How does a protein take hold of a surface where positive charge and hydrocarbon lie side by side? Our site, on bacterial ATP synthase subunit delta, is largely helical and mixes arginines and lysines with nonpolar side chains. A binder has to cover it without stranding those charges away from water.

The target: MRDIRVATRYAGALLESAHELGVVDAVAESYAAVLAIVKDRRDLGIFIESPQVATQEKKDLLRNVFGEQVEPVLLHFFYLLLDKNRIENTGDIGEVFARLVEAERGVIRAQVVTAIDLPADLEEQLGARLNEITGKTVIMEKCVDHAVIGGVKVTLGDKVLDGTVRTNLDLLRKTLEKVPVR

The starting binder, a nanobody: EVQLVESGGGVVQPGGSLRLSCAASGFTLSSSFMYWYRQAAGIERELIAYILTDLYIDYVDSVKGRFTISRDNSENTMYLQMNSLRAEDTGLYYCARGPMDDDDDDDNPDAGLHWGQGTLVTVSS

Predicted structure:
């Protein structure tokens, strides 16, 4: 776990600013797009994080690459990160920010580990059932691990759920364990 | 005035359970980032768990699966349910409120936190 306290501070500040401007969804989309571009273009990441590059040169690059494609508040947030020497934390901040936005939308993540790929119709049924059980929107993070005994393991990521939801989840697990997933 | 009061500590055998309380006054707990820290003798305080929203809670690996954060909005109180306690869980447990508004005064991420007095947990056979 990286320094979550730095990430929560800056992500919280960005979220507060985005709420004040009414652009939370747009900022979330912009941030995800920036991170995807930087992942694909490693030379951008290296340049931005280099101590040999002046801060103004980094700001100019960010404006030139992203200036018309991202929300202005996000661009200025990256300038703040540069000024505070926190640009290396951009990834962790973005992850916390994205999860904060998901939480506001009632979105949770479930880890679904199967011995083989889950058939599409069963996957859809599982997703619908998880949504019903939790009362939330569930994003399934799927993984194939042929070492899994019993065919399916479903874990609701980092959430503690009330007893009614836990009971329904346990029942769903037992039902899935009786049906071989091939 | 912001105040945090921890309670529920005590002496318990290995494998036992305790439930810690963090009563908040002077602010709405549910609208703040909240943290649990612990401090063993001769060691720095360490972050062990945090709640940012009801849907965004996380734990360090050493307590994940054994400890659970929850809260009661009507009592403005956060809880830490500690199960399967081990001797290494012995220490003084603090709750803390994250920085309110200002990130311009710290190279220390713990700067600006509001702390409680702590509650002692002793796990011994």
């Amino acid at each position: 776990m990286r320094d979550i306290r730095v990430a929560t501070r800056y992500a919280g500040a960005l979220l507060e600013s985005a709420h004040e401007l009414g652009v939370v969804d747009a900022v979330a989309e912009s941030y995800a797009a920036v991170l995807a571009i930087v992942k694909d273009r490693r030379d951008l990441g290296i340049f931005i994080e280099s101590p040999q590059v002046a801060t103004q040169e980094k700001k100019d690059l960010l404006r030139n690459v992203f200036g018309e494609q991202v929300e202005p508040v996000l661009l200025h947030f990256f300038y703040l990160l540069l000024d505070k020497n926190r640009i290396e934390n951009t990834g962790d901040i973005g992850e916390v920010f994205a999860r904060l936005v998901e939480a506001e939308r009632g979105v949770i993540r479930a880890q679904v580990v199967t011995a083989i790929d889950l058939p599409a119709d069963l996957e859809e049924q599982l997703g619908a059932r998880l949504n019903e059980i939790t009362g939330k929107t569930v994003i399934m993070e799927k993984c194939v691990d042929h070492a899994v005994i019993g065919g399916v393991k479903v874990t609701l990521g980092d959430k503690v759920l009330d007893g009614t939801v836990r009971t329904n989840l346990d029942l769903l697990r037992k039902t899935l364990e009786k049906v071989p997933v091939r | 005035e912001v105040q945090l009061v921890e309670s529920g500590g005590g002496v318990v055998q290995p494998g036992g359970s305790l439930r810690l309380s963090c009563a908040a006054s002077g602010f709405t707990l549910s609208s703040s980032f909240m943290y649990w820290y612990r401090q063993a003798a001769g060691i720095e305080r360490e972050l062990i768990a945090y709640i940012l929203t009801d849907l965004y809670i996380d734990y360090v690996d050493s307590v994940k699966g054994r400890f659970t954060i929850s809260r009661d909005n009507s009592e403005n109180t956060m809880y830490l349910q500690m199960n399967s306690l081990r001797a290494e869980d012995t220490g003084l447990y603090y709750c803390a409120r994250g920085p309110m508004d200002d990130d311009d005064d710290d190279d220390n991420p713990d700067a600006g936190l509001h702390w409680g007095q702590g509650t002692l947990v002793t796990v011994s056979s």

Every structure and binding effect here comes from computation, not measurement. Numbering runs sequentially along each chain, without an antibody scheme. All replacements are in the binder, and each mutant is built on and compared with the current lead, the best design so far.

## Leu29 to Ile, Tyr56 to Phe

Leu29, in the binder's CDR1 loop, has no steady target contact, while Tyr56, in CDR2, rests against target Val96, Arg99 and Leu100. Does a mutant with Ile29 and Phe56 outperform the starting design?

Prediction: No, it underperforms.

No reliable pose emerges. The lost hydroxyl may matter, but so may the altered branching at position 29.

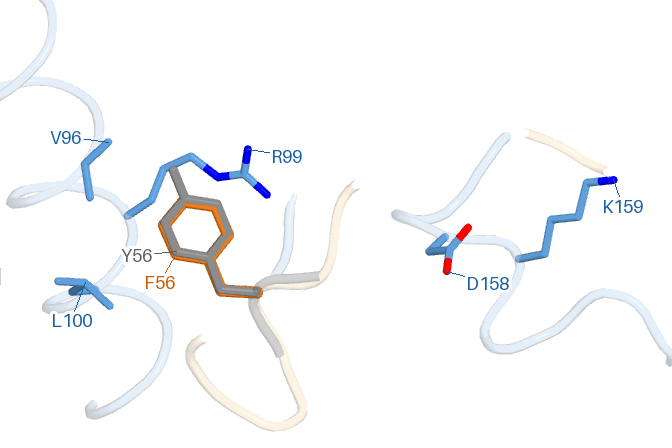
Tyr56 to Phe near target Val96, Arg99 and Leu100, with the old side chain gray, the new one orange and target residues blue. In every panel, a dashed line is a polar contact in that particular model; the discussion ignores those that don't recur across predictions.

## Phe33 to Tyr, Pro99 to Lys

Phe33 in CDR1 touches target Thr8, Gly12 and Leu100, and Pro99 in CDR3 touches target Arg9. With tyrosine and lysine there, should we expect the binder to improve?

Prediction: Yes, improvement is expected, and this mutant becomes the current lead.

The pose shifts. Tyr33 keeps Thr8 and Gly12, Lys99 has no steady partner, and binder Leu113 reaches target Arg5. Removing proline may let CDR3 resettle, though either replacement could be responsible.

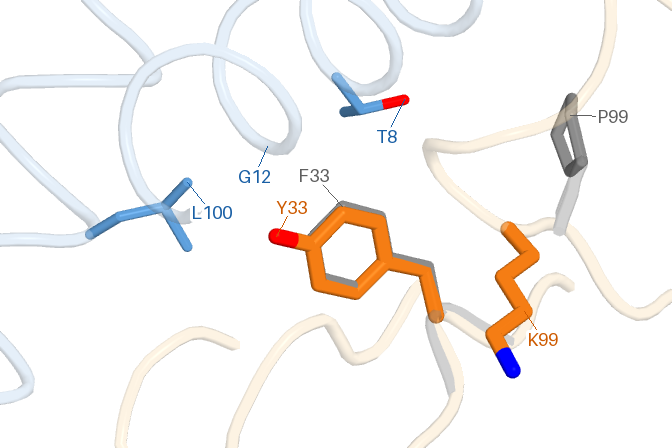
Phe33 to Tyr and Pro99 to Lys, with target Thr8, Gly12 and Leu100, the old binder overlaid on the new pose.

## Tyr50 to Ile, Asp106 to Trp

Tyr50 in CDR2 lies against target Ile4, and Asp106 in CDR3 grazes target Lys84 and Arg86. Would these replacements tighten or loosen the modelled grip?

Prediction: Loosen it, by a lot.

The binder cannot be placed with confidence. Isoleucine may cover Ile4 poorly, or tryptophan may crowd a basic patch better suited to an acid.

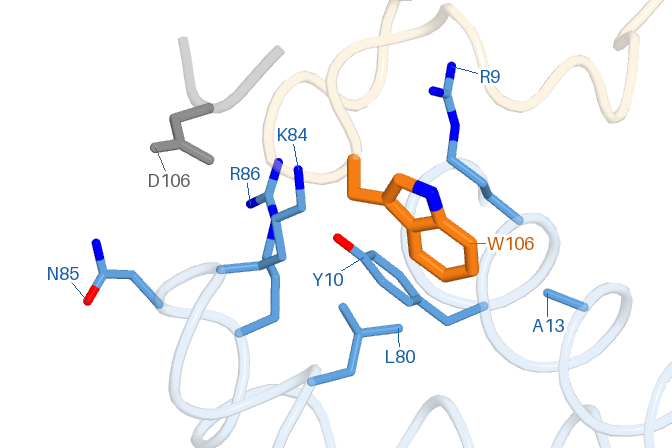
Asp106 to Trp near target Lys84 and Arg86, with the mutant overlaid on the earlier pose.

## Tyr50 to Ala, Tyr56 to Trp

These CDR2 tyrosines cover target Ile4 and the patch around target Leu100, respectively. What does shrinking the first and enlarging the second do to predicted affinity?

Prediction: It reduces it sharply.

We have no trustworthy structure to inspect. A gap beside Ile4 and an oversized ring at position 56 are both plausible costs.

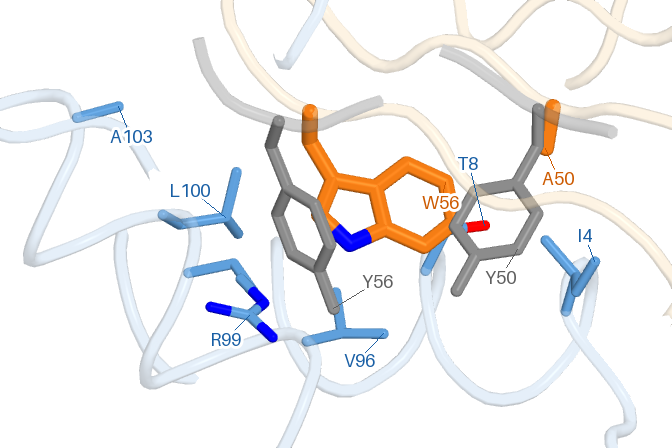
Tyr50 to Ala and Tyr56 to Trp, with target Ile4, Val96, Arg99 and Leu100.

## Tyr56 to Phe, Pro109 to Phe

Tyr56 sits on that same patch, and Pro109 in CDR3 meets target Val6. With phenylalanine at both positions, does the modelled binder hold on as well as before?

Prediction: No, it holds on far less well.

Its placement is uncertain. Proline restricts the backbone, so replacing it may unsettle CDR3, adding to any cost of the missing hydroxyl.

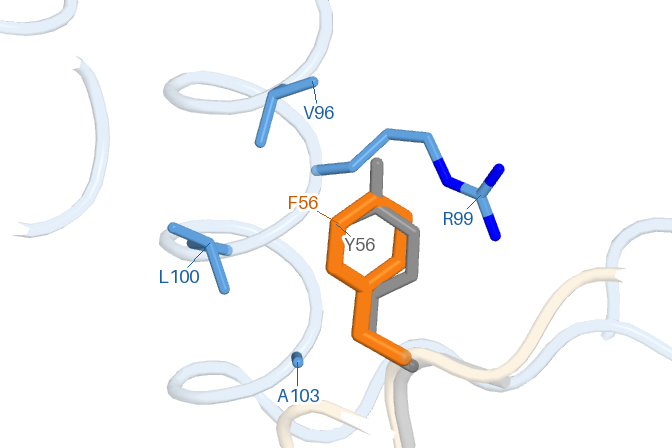
Tyr56 to Phe near target Val96, Arg99 and Leu100, with the mutant overlaid on the earlier pose.

## Asp104 to Gly, Asp105 to Thr

In CDR3, Asp104 touches and hydrogen-bonds to target Tyr10 and forms a salt bridge with target Arg86. Asp105 has a backbone hydrogen bond with that arginine. Does a mutant lacking both acids outperform the current lead?

Prediction: No, it falls behind.

Neither new residue keeps steady contact. Binder Asn108 gains a backbone hydrogen bond to target Arg5, but hydrogen bonds to target Thr8 and Arg9 disappear, as does Tyr33's contact with target Gly12. The acids probably help anchor the loop.

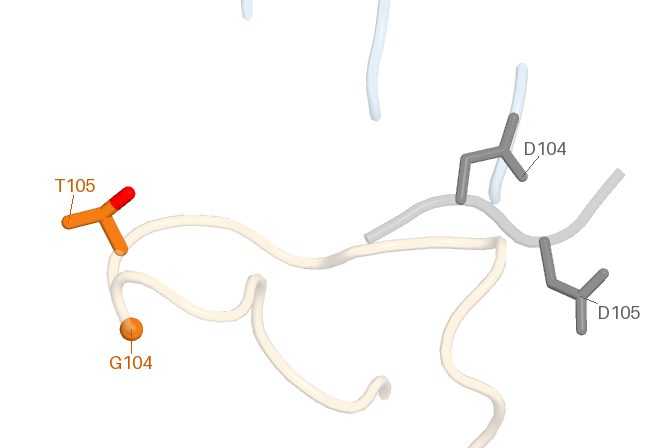
Asp104 to Gly and Asp105 to Thr, the old binder overlaid on the new pose, with no target residue close enough to draw.

## Tyr56 to Phe, Asp104 to Met

Tyr56 lies on the patch around target Leu100, and Asp104 engages target Tyr10 and Arg86. If we make both less polar, should we expect improvement?

Prediction: No, expect a steep decline.

In a shifted pose, Phe56 keeps its patch, Met104 leans on target Arg9 and Tyr10, and binder Asp105 pairs with target Lys84. These contacts apparently cannot repay the loss of Asp104's polar interactions and of binder Tyr35's hydrogen bond to target Thr8.

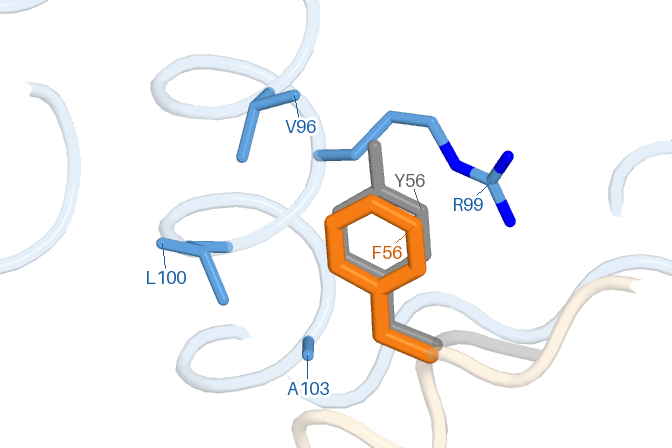
Tyr56 to Phe beside target Val96, Arg99, Leu100 and Ala103.

## Asp104 to Ser, Gly112 to Met

Asp104 again starts beside target Tyr10 and Arg86, while Gly112, further along CDR3, only brushes target Arg9. Would serine and methionine tighten or loosen the computed grip?

Prediction: Loosen it greatly.

No dependable pose results. Serine cannot form the salt bridge, which is a plausible cause, but we cannot separate out methionine's effect.

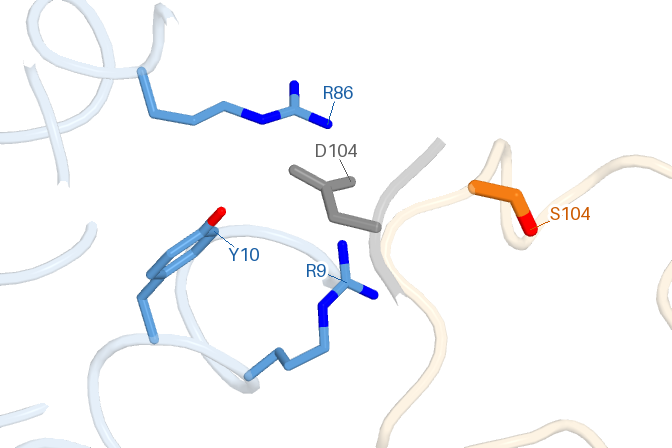
Asp104 to Ser beside target Arg9, Tyr10 and Arg86.

## Tyr35 to Glu

Tyr35 in CDR1 lies along target Arg5 and hydrogen-bonds to target Thr8. What does an acid here do to predicted affinity?

Prediction: It reduces it severely.

This replacement alone leaves the binding mode unresolved. Glutamate could in principle pair with Arg5, but it lacks the ring's broad surface and is costly to remove from water, which probably matters more.

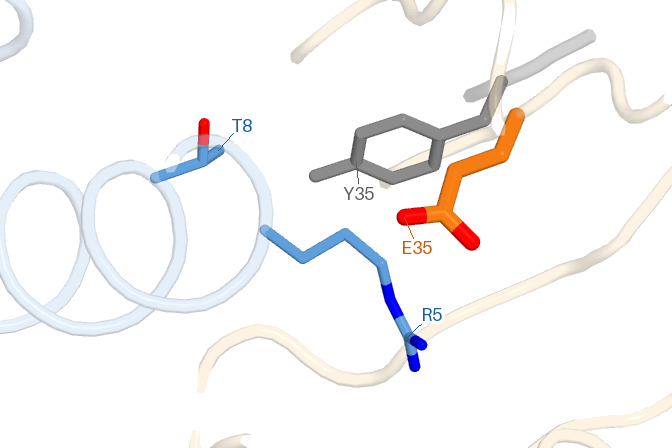
Tyr35 to Glu beside target Arg5 and Thr8.

## Tyr35 to Arg, Tyr56 to Leu

Now we replace both the ring on target Arg5 and Thr8 and the ring on target Val96, Arg99 and Leu100. Is this mutant expected to hold on as well as the current lead?

Prediction: No, it holds on much less well.

No convincing complex forms. Arg35 may repel target Arg5, and leucine may cover too little of its patch.

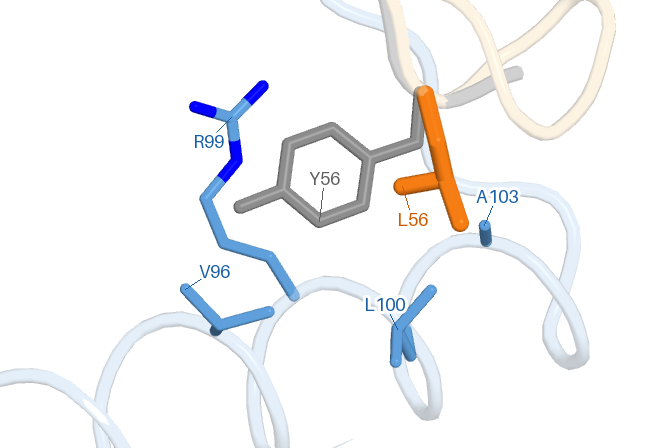
Tyr56 to Leu near target Val96, Arg99 and Leu100, with the mutant overlaid on the earlier pose.

## Asp106 to Thr, Gly112 to Trp

Both CDR3 residues make only glancing contact, Asp106 with target Lys84 and Arg86, and Gly112 with target Arg9. Does this mutant outperform the current lead?

Prediction: Yes, it does, and both replacements carry forward.

Trp112 spreads across target Arg5, Val6 and Arg9, while Thr106 has no steady contact. Binder Tyr35 and Pro109 gain contacts with target Ile4 and Arg5, respectively, and binder Asp107 adds a backbone hydrogen bond to target Arg86. A flat indole suits arginine side chains and may explain the gain, although threonine could contribute.

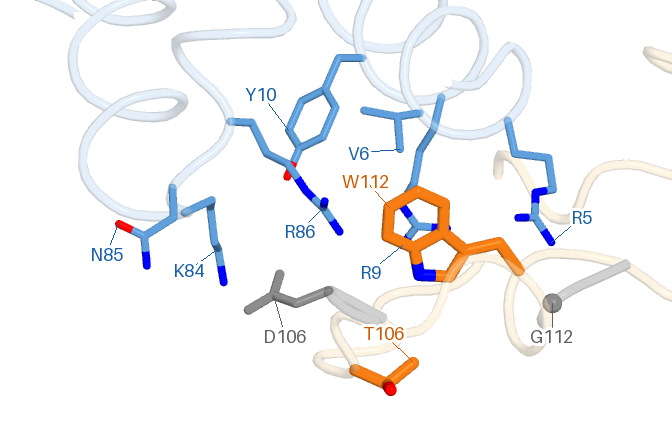
Gly112 to Trp and Asp106 to Thr, with target Arg5, Val6, Arg9 and Arg86.

## Tyr56 to Trp, Lys99 to Tyr

Tyr56 still covers the patch around target Leu100, and binder Lys99 just reaches target Arg9. Should we expect more aromatic bulk at these positions to help?

Prediction: No, expect a large decline.

The pose is too uncertain to show why. Both mutants carrying Trp56 fare badly, hinting at limited room, but neither tests it alone.

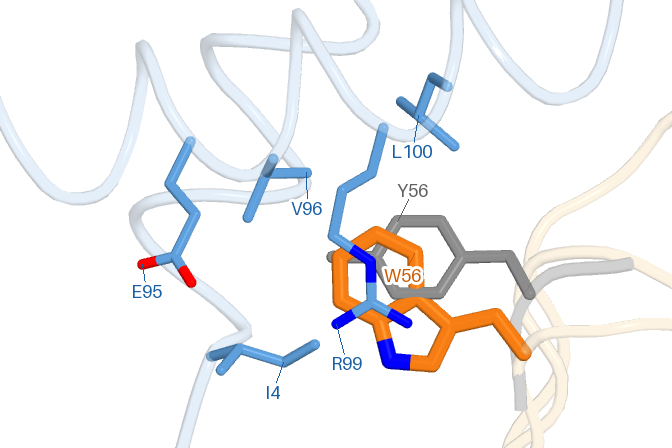
Tyr56 to Trp beside target Val96, Arg99 and Leu100.

## Asp104 to Ile, Thr106 to Asp

In the current lead, Asp104 has a backbone hydrogen bond with target Arg9, and Thr106 has no regular partner. Would moving the acid along CDR3 tighten or loosen the modelled grip?

Prediction: Loosen it.

Ile104 rests on target Arg9 and Tyr10, while Asp106 finds no steady contact. Net charge is unchanged, so the acid's location seems to matter.

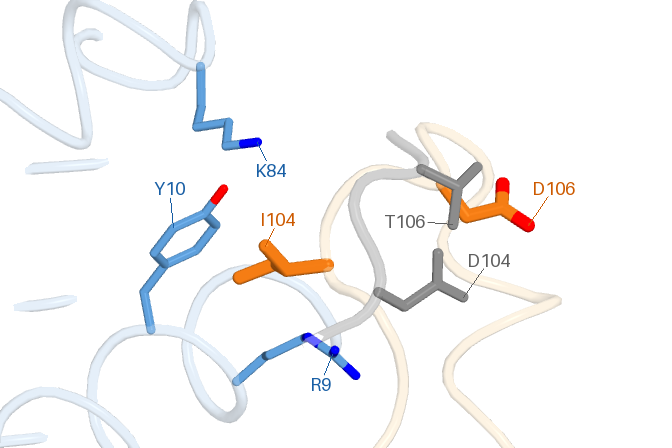
Asp104 to Ile and Thr106 to Asp, with target Arg9, Tyr10 and Lys84.

## Asp104 to Ser, Trp112 to Met

Asp104 hydrogen-bonds to target Arg9, and Trp112 covers target Arg5, Val6 and Arg9. What do serine and methionine do to computed affinity?

Prediction: They reduce it drastically.

The binder has no well-defined position. Flexible methionine is probably a poor substitute for the broad indole, and losing the acid may compound the cost.

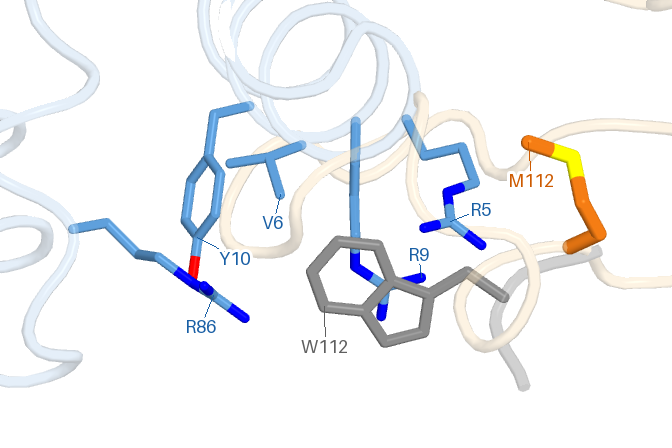
Trp112 to Met near target Arg5, Val6 and Arg9, with the mutant overlaid on the earlier pose.

## Leu55 to Ser, Lys99 to Leu

Leu55 in CDR2 nestles among target Ala103, Gly106, Ile108 and Lys136, while binder Lys99 skims target Arg9. Does the modelled mutant hold on as well as before?

Prediction: No, it holds on less well.

Ser55 retains only Ile108, and Leu99 still hardly meets Arg9. Lost nonpolar packing at position 55 is the likelier cause, though it is not isolated.

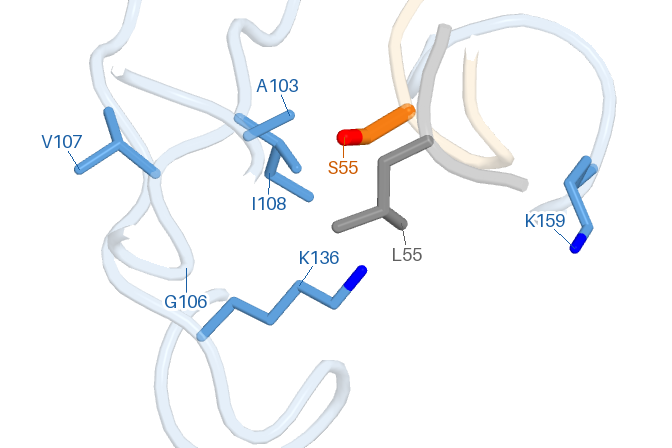
Leu55 to Ser beside target Ala103, Gly106, Ile108 and Lys136.

## Gly98 to Leu

Gly98, near the start of CDR3, makes no steady contact with the target. Does a mutant with leucine here outperform the current lead?

Prediction: Yes, it outperforms it and takes its place.

Leu98 settles against target Thr8 and Arg9, probably filling space that glycine leaves empty, and binder Pro109 regains target Val6. Binder Tyr35 meets target Arg5 again but loses its hydrogen bond to Thr8, and both it and binder Leu47 leave target Ile4. That hydrogen bond therefore looks dispensable here.

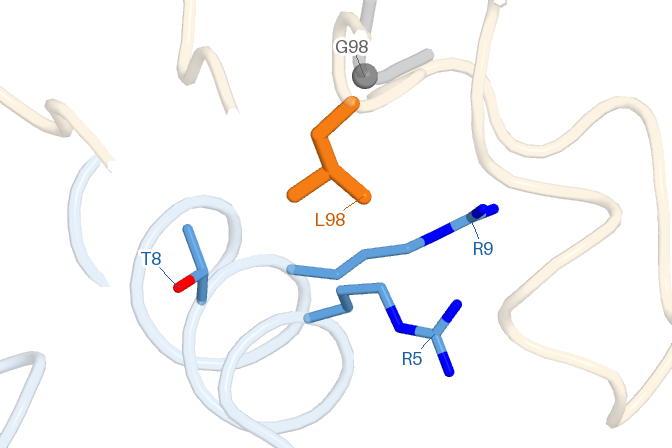
Gly98 to Leu beside target Arg5, Thr8 and Arg9.

## Asp102 to Glu

Asp102 in CDR3 lightly touches target Arg9. If we lengthen this acid by one carbon, should we expect improvement?

Prediction: No, expect no meaningful change, so the current lead stays.

Glu102 has no steady partner, while binder Tyr59 gains contact with target Asp158. This peripheral position seems to accept either acid.

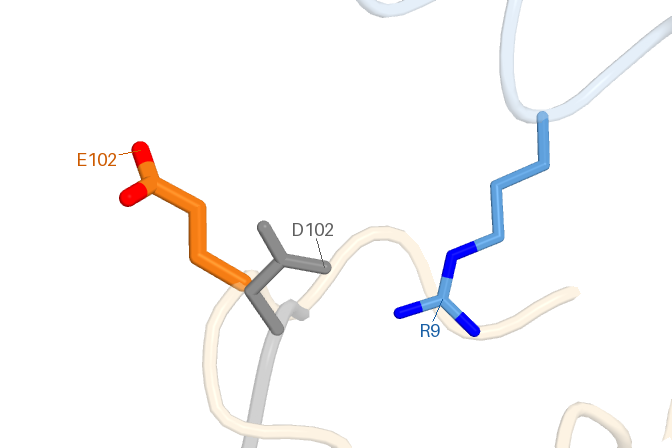
Asp102 to Glu near target Arg9.

## Tyr33 to His, Thr53 to Ser

Tyr33 now covers target Thr8, Gly12 and Leu100, and Thr53 in CDR2 meets target Ala103. Would these smaller side chains tighten or loosen the predicted grip?

Prediction: Loosen it, by a wide margin.

His33 keeps only Thr8, and Ser53 scarcely reaches Leu100. Binder Leu55 also loses target Ala103 and Gly106, and binder Tyr56 loses target Val96. Trimming both residues seems to undermine their neighbours' packing too.

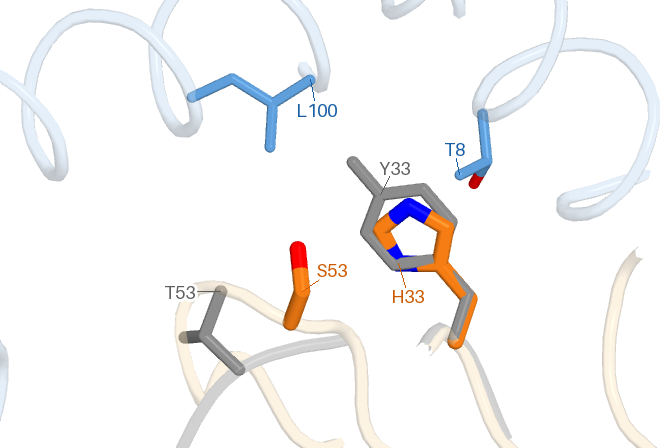
Tyr33 to His and Thr53 to Ser, with target Thr8 and Leu100, the old binder overlaid on the new pose.

## What does this target want?

The best design of the series combines Phe33 to Tyr, Gly98 to Leu, Pro99 to Lys, Asp106 to Thr and Gly112 to Trp. It is predicted to bind far better than the start, with a confidently modelled interface.

Its sequence: EVQLVESGGGVVQPGGSLRLSCAASGFTLSSSYMYWYRQAAGIERELIAYILTDLYIDYVDSVKGRFTISRDNSENTMYLQMNSLRAEDTGLYYCARLKMDDDDDTDNPDAWLHWGQGTLVTVSS

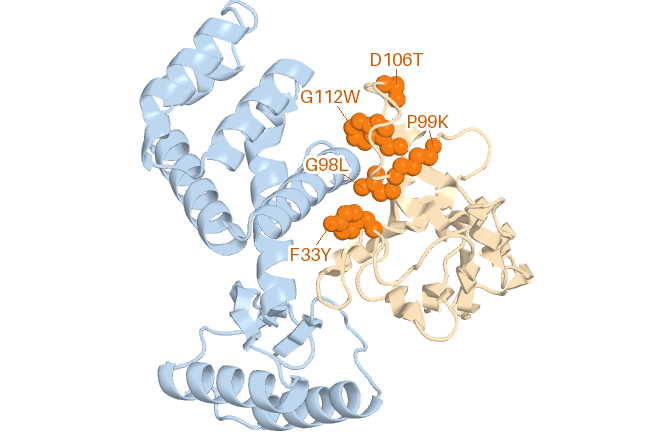
The final complex, with the target pale blue, the binder pale orange and side chains that differ from the start as orange spheres.

The predictions favor covering the target helix from Ile4 to Gly12 with aromatic and nonpolar side chains: rings at binder positions 33, 35, 50 and 112, supported by Leu52, Leu98, Met100, Pro109 and Leu113. Target Arg5 and Arg9 serve as packing surfaces as well as charges. On the neighbouring patch, the predictions favor keeping binder Tyr56 against target Val96, Arg99 and Leu100, binder Thr53 against target Ala103, and nonpolar binder Leu55 reaching target Ile108.

CDR3 supplies the polar contacts. Asp110 forms a salt bridge with target Arg5, while Asp101 and Asp107 make backbone hydrogen bonds with target Arg9 and Arg86. Binder Asp104 also looks worth keeping, although it is not among the final steady contacts. As with Tyr56, every mutant that replaces it falls behind, but always with a second replacement present.

The predictions argue against charge at binder position 35, against shrinking side chains that already pack well, and against assuming that a larger ring always fits. They favor adding bulk where a binder glycine leaves room beside the target's arginine-bearing helix.